Q: What surface of sporulation protein SsgA, from Actinomycetes, does this 88-residue minibinder cover?

The target is: MESIRTAERELPVRLVLSFAASVSVPMRLHYAAHDPYAVRATFSPLGRQGTVEWVFSREVLAEGMTAHAGHGDIRVWPGVGAARDVLYIALSSPAGSALIEASLQDVRLFLDESQSVVPLGGESRQFDLDTEVAHLLAGG

The starting binder is: KRRERYREAFLEALSEYLLGNGLMTEEEFDRLLDEAGDRADTATEYARELVDLLEDFLREHGKDSDDAFQVIRALASFFLLLYPPEDQ

Predicted complex (target, then binder):
Amino acid sequence: MESIRTAERELPVRLVLSFAASVSVPMRLHYAAHDPYAVRATFSPLGRQGTVEWVFSREVLAEGMTAHAGHGDIRVWPGVGAARDVLYIALSSPAGSALIEASLQDVRLFLDESQSVVPLGGESRQFDLDTEVAHLLAGG
Amino acid sequence: KRRERYREAFLEALSEYLLGNGLMTEEEFDRLLDEAGDRADTATEYARELVDLLEDFLREHGKDSDDAFQVIRALASFFLLLYPPEDQ
């Protein structure tokens, strides 16, 4: 499909263990035009990739760059003062919860890359194009 | 049960923290791992039992602190998020 363009970025994040301790964990962010509202994250603690892919609303991630955003399973907000370069991501499920610190700049770069794939606000047009292409392929 | 992938990453992270900070010996850690394994049938039960045993050990040996308990709990919670239980 012509809309198979993707954006992908692997970055180190800090898993907050306590007020005084954290550990670095690689996080891989992925965005694809065929699912234009979503960002997908996987984590590889100690070099072992987790089996769960976390799906974020891209809009929530983008809003979280400047204000508290999200609800329930995923919340995102920027740091202030000494932490101004940090983006906080809180994950939760019935099994557990985690607080992640990511580089605000690295996430911004990923979001910028995702916008060159499909602009924020243009997601419905991508869906319309994909539907039209699928209709043409099924006709062929 | 001891071959589940979340268990390996979780145990290695706990070992690095606990042994690296002198909070227990490797023999003591291994004994608590065995005890947790004897008590638990699921990954969630194993993580919960192990956390309880580790915290009790630290408390009993005067090695407890709010920081140590937060670290143990945060690691358990994070690994359970990555490797959700198949069955309870």

A: It covers a largely hydrophobic patch of strands and their adjoining loops, mainly with helix 4, while helix 1 lies alongside. All structures and binding effects here are computed, not measured.

Q: If R5H + L82Q were made in the starting binder, our first reference, would binding suffer?

A: Yes, it is predicted to suffer. L82, in helix 4, rests against target F43 and P45 and forms a backbone hydrogen bond with T51, while R5, in helix 1, grazes target R48. The candidate has no reliable pose. Polar glutamine may suit that nonpolar spot poorly, but either change could be responsible.

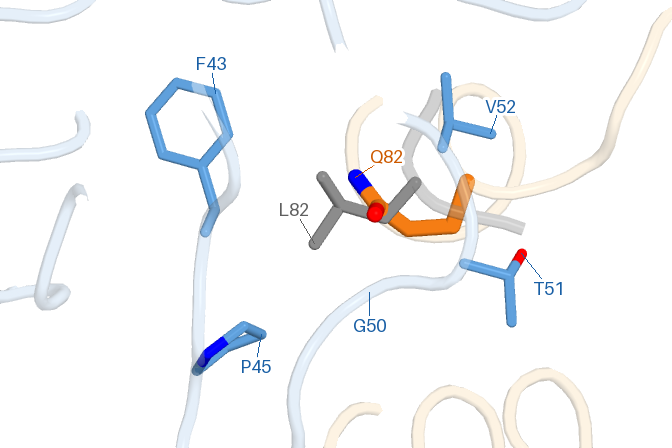
L82Q is overlaid on the reference pose near target F43, P45 and T51, with the old side chain gray, the new one orange and target residues blue. Throughout, dashed lines are the polar contacts of just the one model drawn; the text counts only contacts that most of the models share.

Q: Tighter or looser binding after F78S + L81E?

A: Much looser, by prediction. In helix 4, F78 meets target L15, V25, F43 and P45, and L81 lies against target W54, S92 and G96 through A98. The new contacts are uncertain. Putting a small polar group and a charge here probably strips out hydrophobic packing, though their shares cannot be separated.

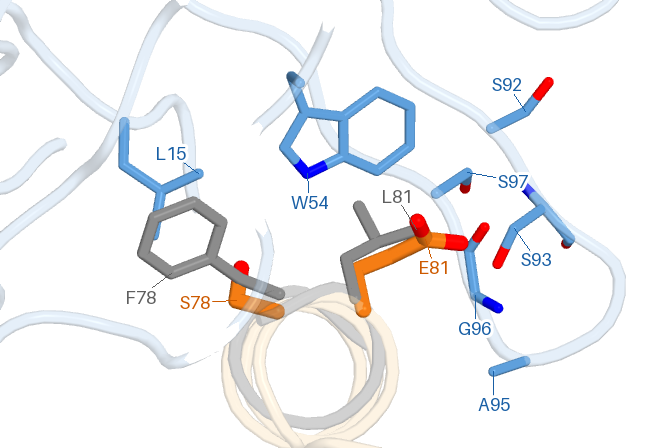
F78S + L81E is overlaid on the reference pose near target L15, W54, S92 and S97.

Q: Would V71I + L82M be a gain or a loss for binding?

A: A predicted loss. V71, in helix 4, contacts target L17, and L82 contacts target F43 and P45. Both replacements remain hydrophobic, yet the candidate cannot be placed with confidence. Shape may therefore matter at one or both positions.

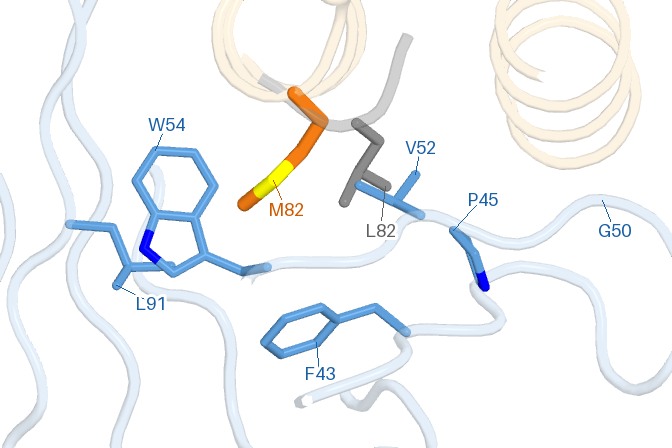
L82M is shown among target F43, P45, V52 and W54.

Q: Weaker or stronger: the binder with L75V?

A: Neither, as modelled, so the reference stays. Valine still reaches target L17 from helix 4. Binder E12 and Y17 pick up target P45 and A21 respectively, while binder F78 and L82 lose P45, a trade that may roughly balance.

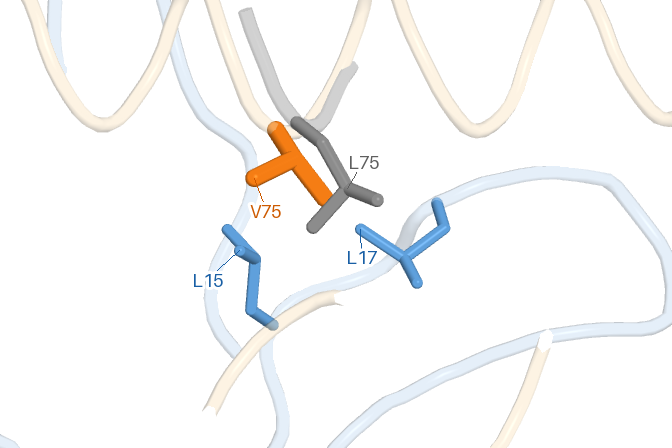
L75V is shown beside target L15 and L17.

Q: Would binding suffer with L75A + Y83F?

A: No, it is predicted to improve, and this becomes the reference. A75 only brushes target L17. In the loop after helix 4, Y83 lightly touches target T51 and V52, and F83 only V52. Helix 1 residues E12, E16 and Y17 gain target P45, V23 and A21 respectively, although binder E8 loses its salt bridge to R48 and F78 loses P45. The smaller alanine might let helix 1 settle closer, but neither change is isolated.

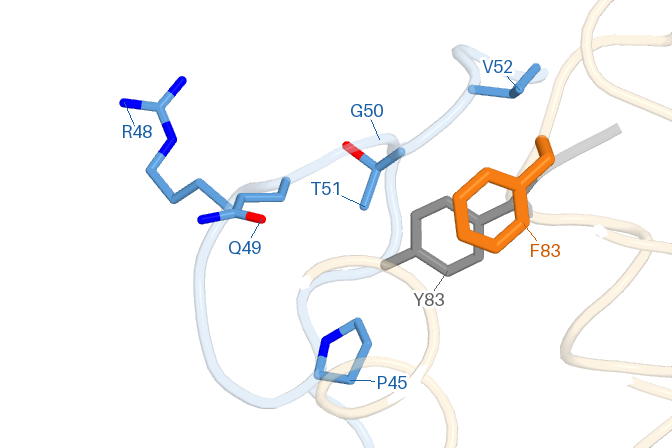
Y83F is shown near target P45, T51 and V52.

Q: Is binding tighter or looser after E16K?

A: Looser, the prediction says. E16 lies against target V23, and no dependable pose emerges with lysine. Target R14 is nearby, so reversing the charge could introduce repulsion, though that is an inference.

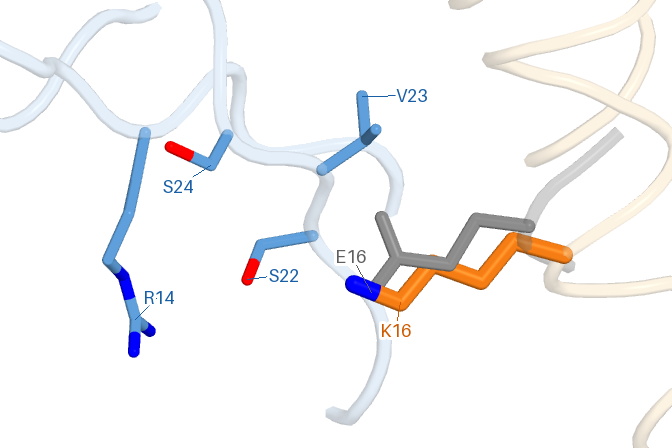
E16K is shown near target R14, S22, V23 and S24.

Q: Is F78V a gain or a loss?

A: A large predicted loss. In the reference, this ring spans target L15, F43 and A98; with valine, the binder's placement is uncertain. Valine is hydrophobic too, but probably too short to fill that space.

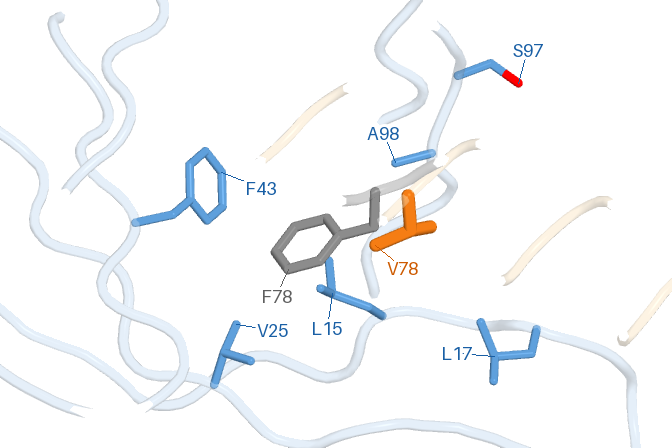
F78V is shown among target L15, V25, F43 and A98.

Q: Is the binder weaker or stronger with K1S?

A: Stronger, as computed, and S1 is carried forward. Neither residue holds a steady target contact from the loop at the binder's N-terminus. Elsewhere, L81 gains target S93 and F83 gains target L46, but the contacts do not explain how this distant change helps.

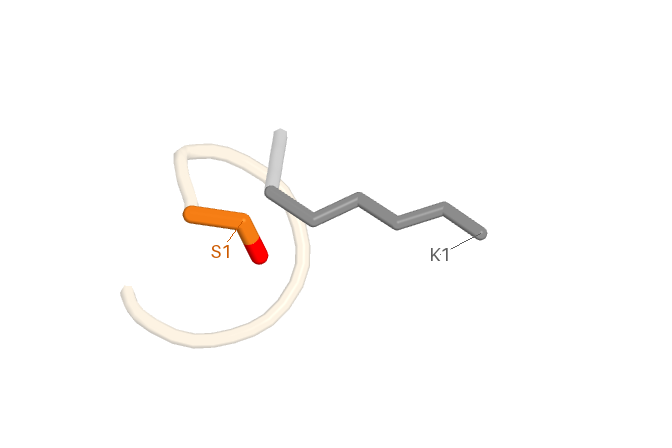
K1S is shown with no target residue close enough to draw.

Q: If E16I were made, would binding suffer?

A: Yes, predicted binding suffers badly. Isoleucine only skims target V23, where glutamate rests against it, and binder L81 loses target L91, S92 and S93. Since lysine also fares worse, this helix 1 position may favor glutamate's charge or shape.

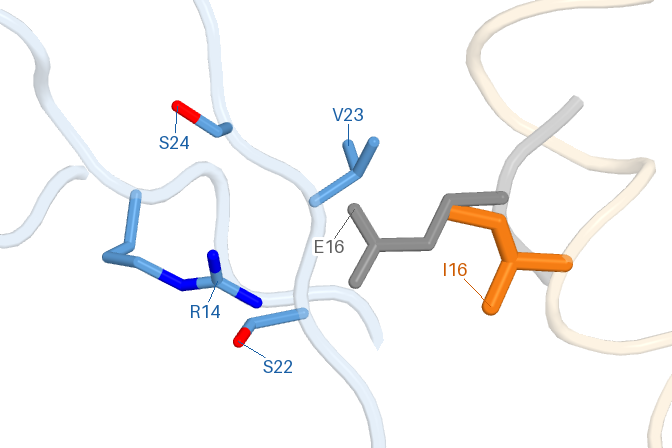
E16I is shown near target R14, S22, V23 and S24.

Q: Tighter or looser after L82W?

A: Much looser, as modelled. In the reference, L82 sits against target F43 and L46 and forms a backbone hydrogen bond with V52. Tryptophan lacks that bond and merely grazes F43, T51 and V52. Binder F78 also loses target F43, and L81 loses a backbone hydrogen bond to W54. The bulky ring seems to unseat its neighbors.

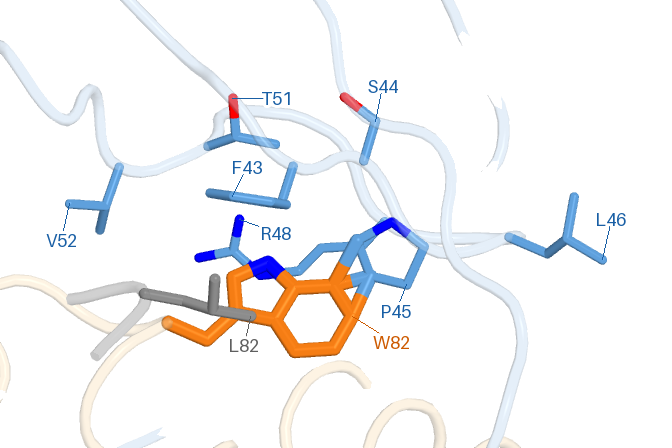
L82W is shown among target F43, P45, L46, T51 and V52.

Q: Would A13V be a gain or a loss?

A: A large predicted gain, making this the reference. From helix 1, both alanine and valine make only glancing contact with target L15, L17 and V23. Valine's extra methyl groups might fill space beside this hydrophobic cluster, but the contacts alone do not explain so large an effect.

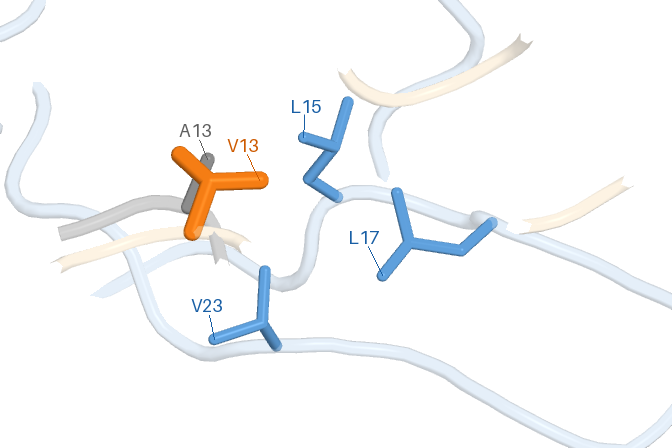
A13V is shown beside target L15, L17 and V23.

Q: Weaker or stronger with L82I?

A: Neither, by prediction, so the reference keeps leucine. Isoleucine retains the contact with target P45 and the backbone hydrogen bond to V52, and adds F43. A branched hydrophobic side chain of the same size apparently serves about as well.

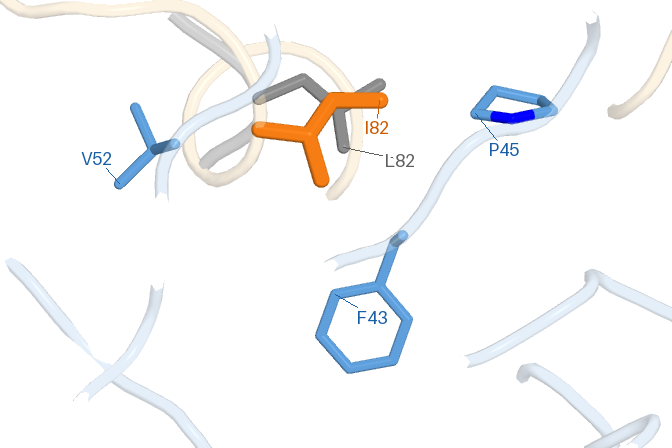
L82I is shown beside target F43, P45 and V52.

Q: Would binding suffer after S77G?

A: Yes, it is expected to suffer greatly. S77, in helix 4, hydrogen bonds to the backbone of target S97, and the glycine candidate has no trustworthy pose. Glycine removes the hydroxyl and tends to destabilize helices; either effect could contribute.

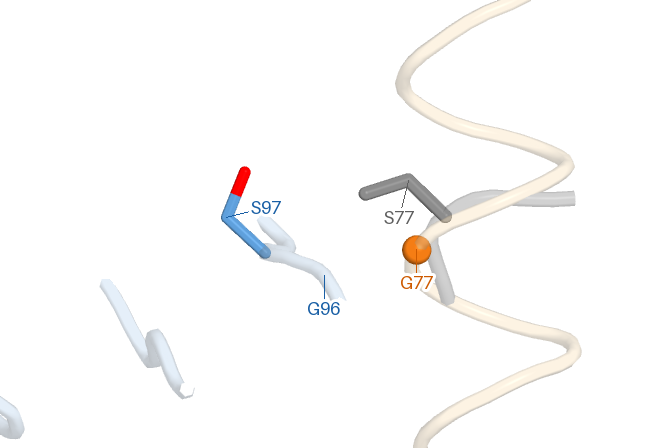
S77G is shown beside target G96 and S97.

Q: Tighter or looser binding after V13A + Q70R?

A: Far looser, as computed. Alanine still grazes target L17 and V23 but no longer L15. In helix 4, Q70 leans on target S18, whereas arginine only brushes L17. Binder R5 gains target L46. Undoing the valuable A13V could account for the loss, leaving the effect of Q70R unclear.

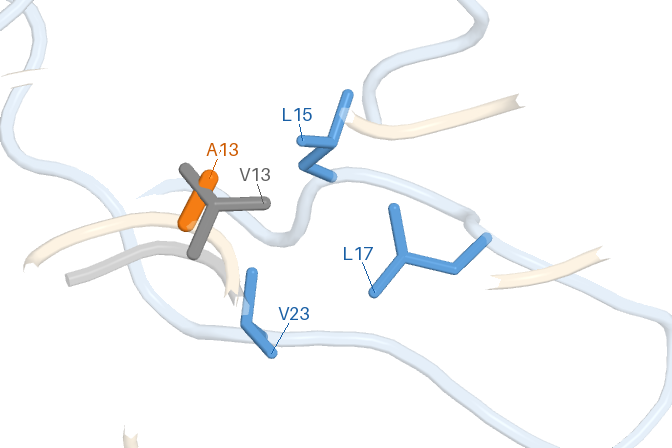
V13A is shown beside target L15, L17 and V23.

Q: Is R5V + F83W a gain or a loss?

A: A large predicted loss. V5 contacts target R48 in place of arginine's light touches on L46, Q49 and G50, while W83, like F83, just skims target V52. Binder A9 gains target P45, but E12 loses it, and L82 loses its backbone hydrogen bond to V52. That disturbance may be the cost, though it cannot be assigned to one change.

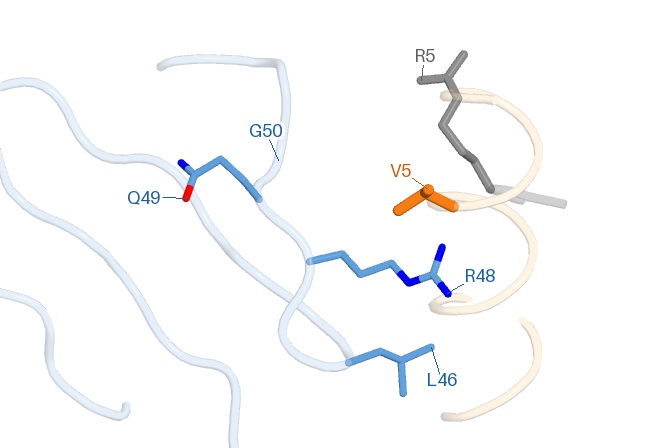
R5V is shown near target L46, R48, Q49 and G50.

Q: Weaker or stronger: the binder with E8M?

A: Much weaker, by prediction. Either side chain makes only faint contact with target L46 from helix 1, and elsewhere F78 loses target A98. Glutamate's charge may suit nearby target R48, but this reference has no salt bridge there, so the result is largely unexplained.

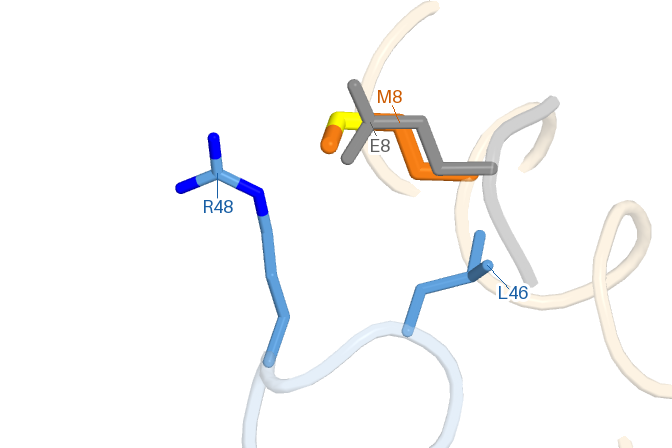
E8M is shown near target L46 and R48.

Q: If D67H were made, would binding suffer?

A: Yes, sharply, as modelled. Histidine keeps this helix 4 position's hydrogen bond to target S18 and even adds contact with F19, so the contacts do not explain the drop. Aspartate's charge or compact size may matter.

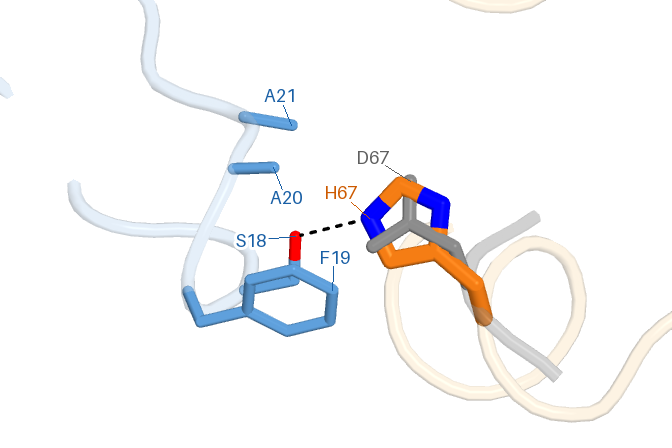
D67H is shown beside target S18, F19, A20 and A21.

Q: Which design comes out best overall?

A: The one carrying K1S + A13V + L75A + Y83F. Its predicted binding is far better than the start's, and its interface is modelled with confidence.

Its sequence is: SRRERYREAFLEVLSEYLLGNGLMTEEEFDRLLDEAGDRADTATEYARELVDLLEDFLREHGKDSDDAFQVIRAAASFFLLLFPPEDQ

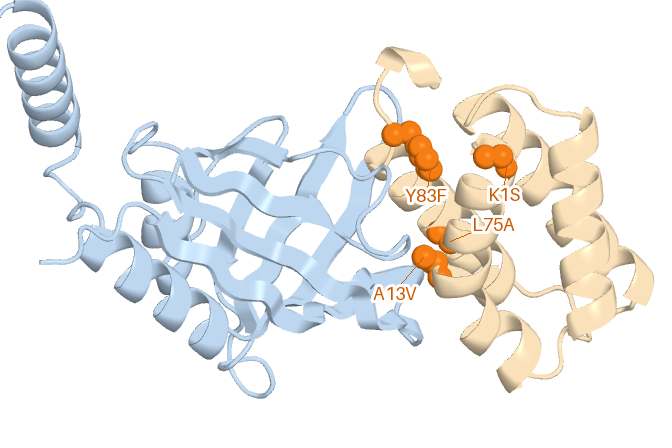
The whole final complex is shown with the target pale blue, the binder pale orange and the side chains that differ from the start as orange spheres.

Q: What does this target want from a binder?

A: The predictions favor a closely fitted hydrophobic face on helix 4. That means a large ring at F78 against target L15, F43 and A98, leucine at 81 against target W54, L91 and G96 through A98, and leucine or isoleucine at 82 beside target P45, with its backbone bonded to V52. Binder V71 and A74 cover target L17. Around that core, they favor small polar side chains, with S77 bonding to the backbone of target S97 and D67 to target S18.

On helix 1, they favor valine over alanine at 13 and glutamate at 8 and 16. Binder A75 and F83 are supported as a pair, and S1 helps for unclear reasons. The predictions argue against shrinking F78, putting tryptophan at 82 or glycine at 77, and giving up the acidic side chains at 8, 16 and 67. On the evidence of paired changes, they also disfavor polar or charged residues in the hydrophobic core.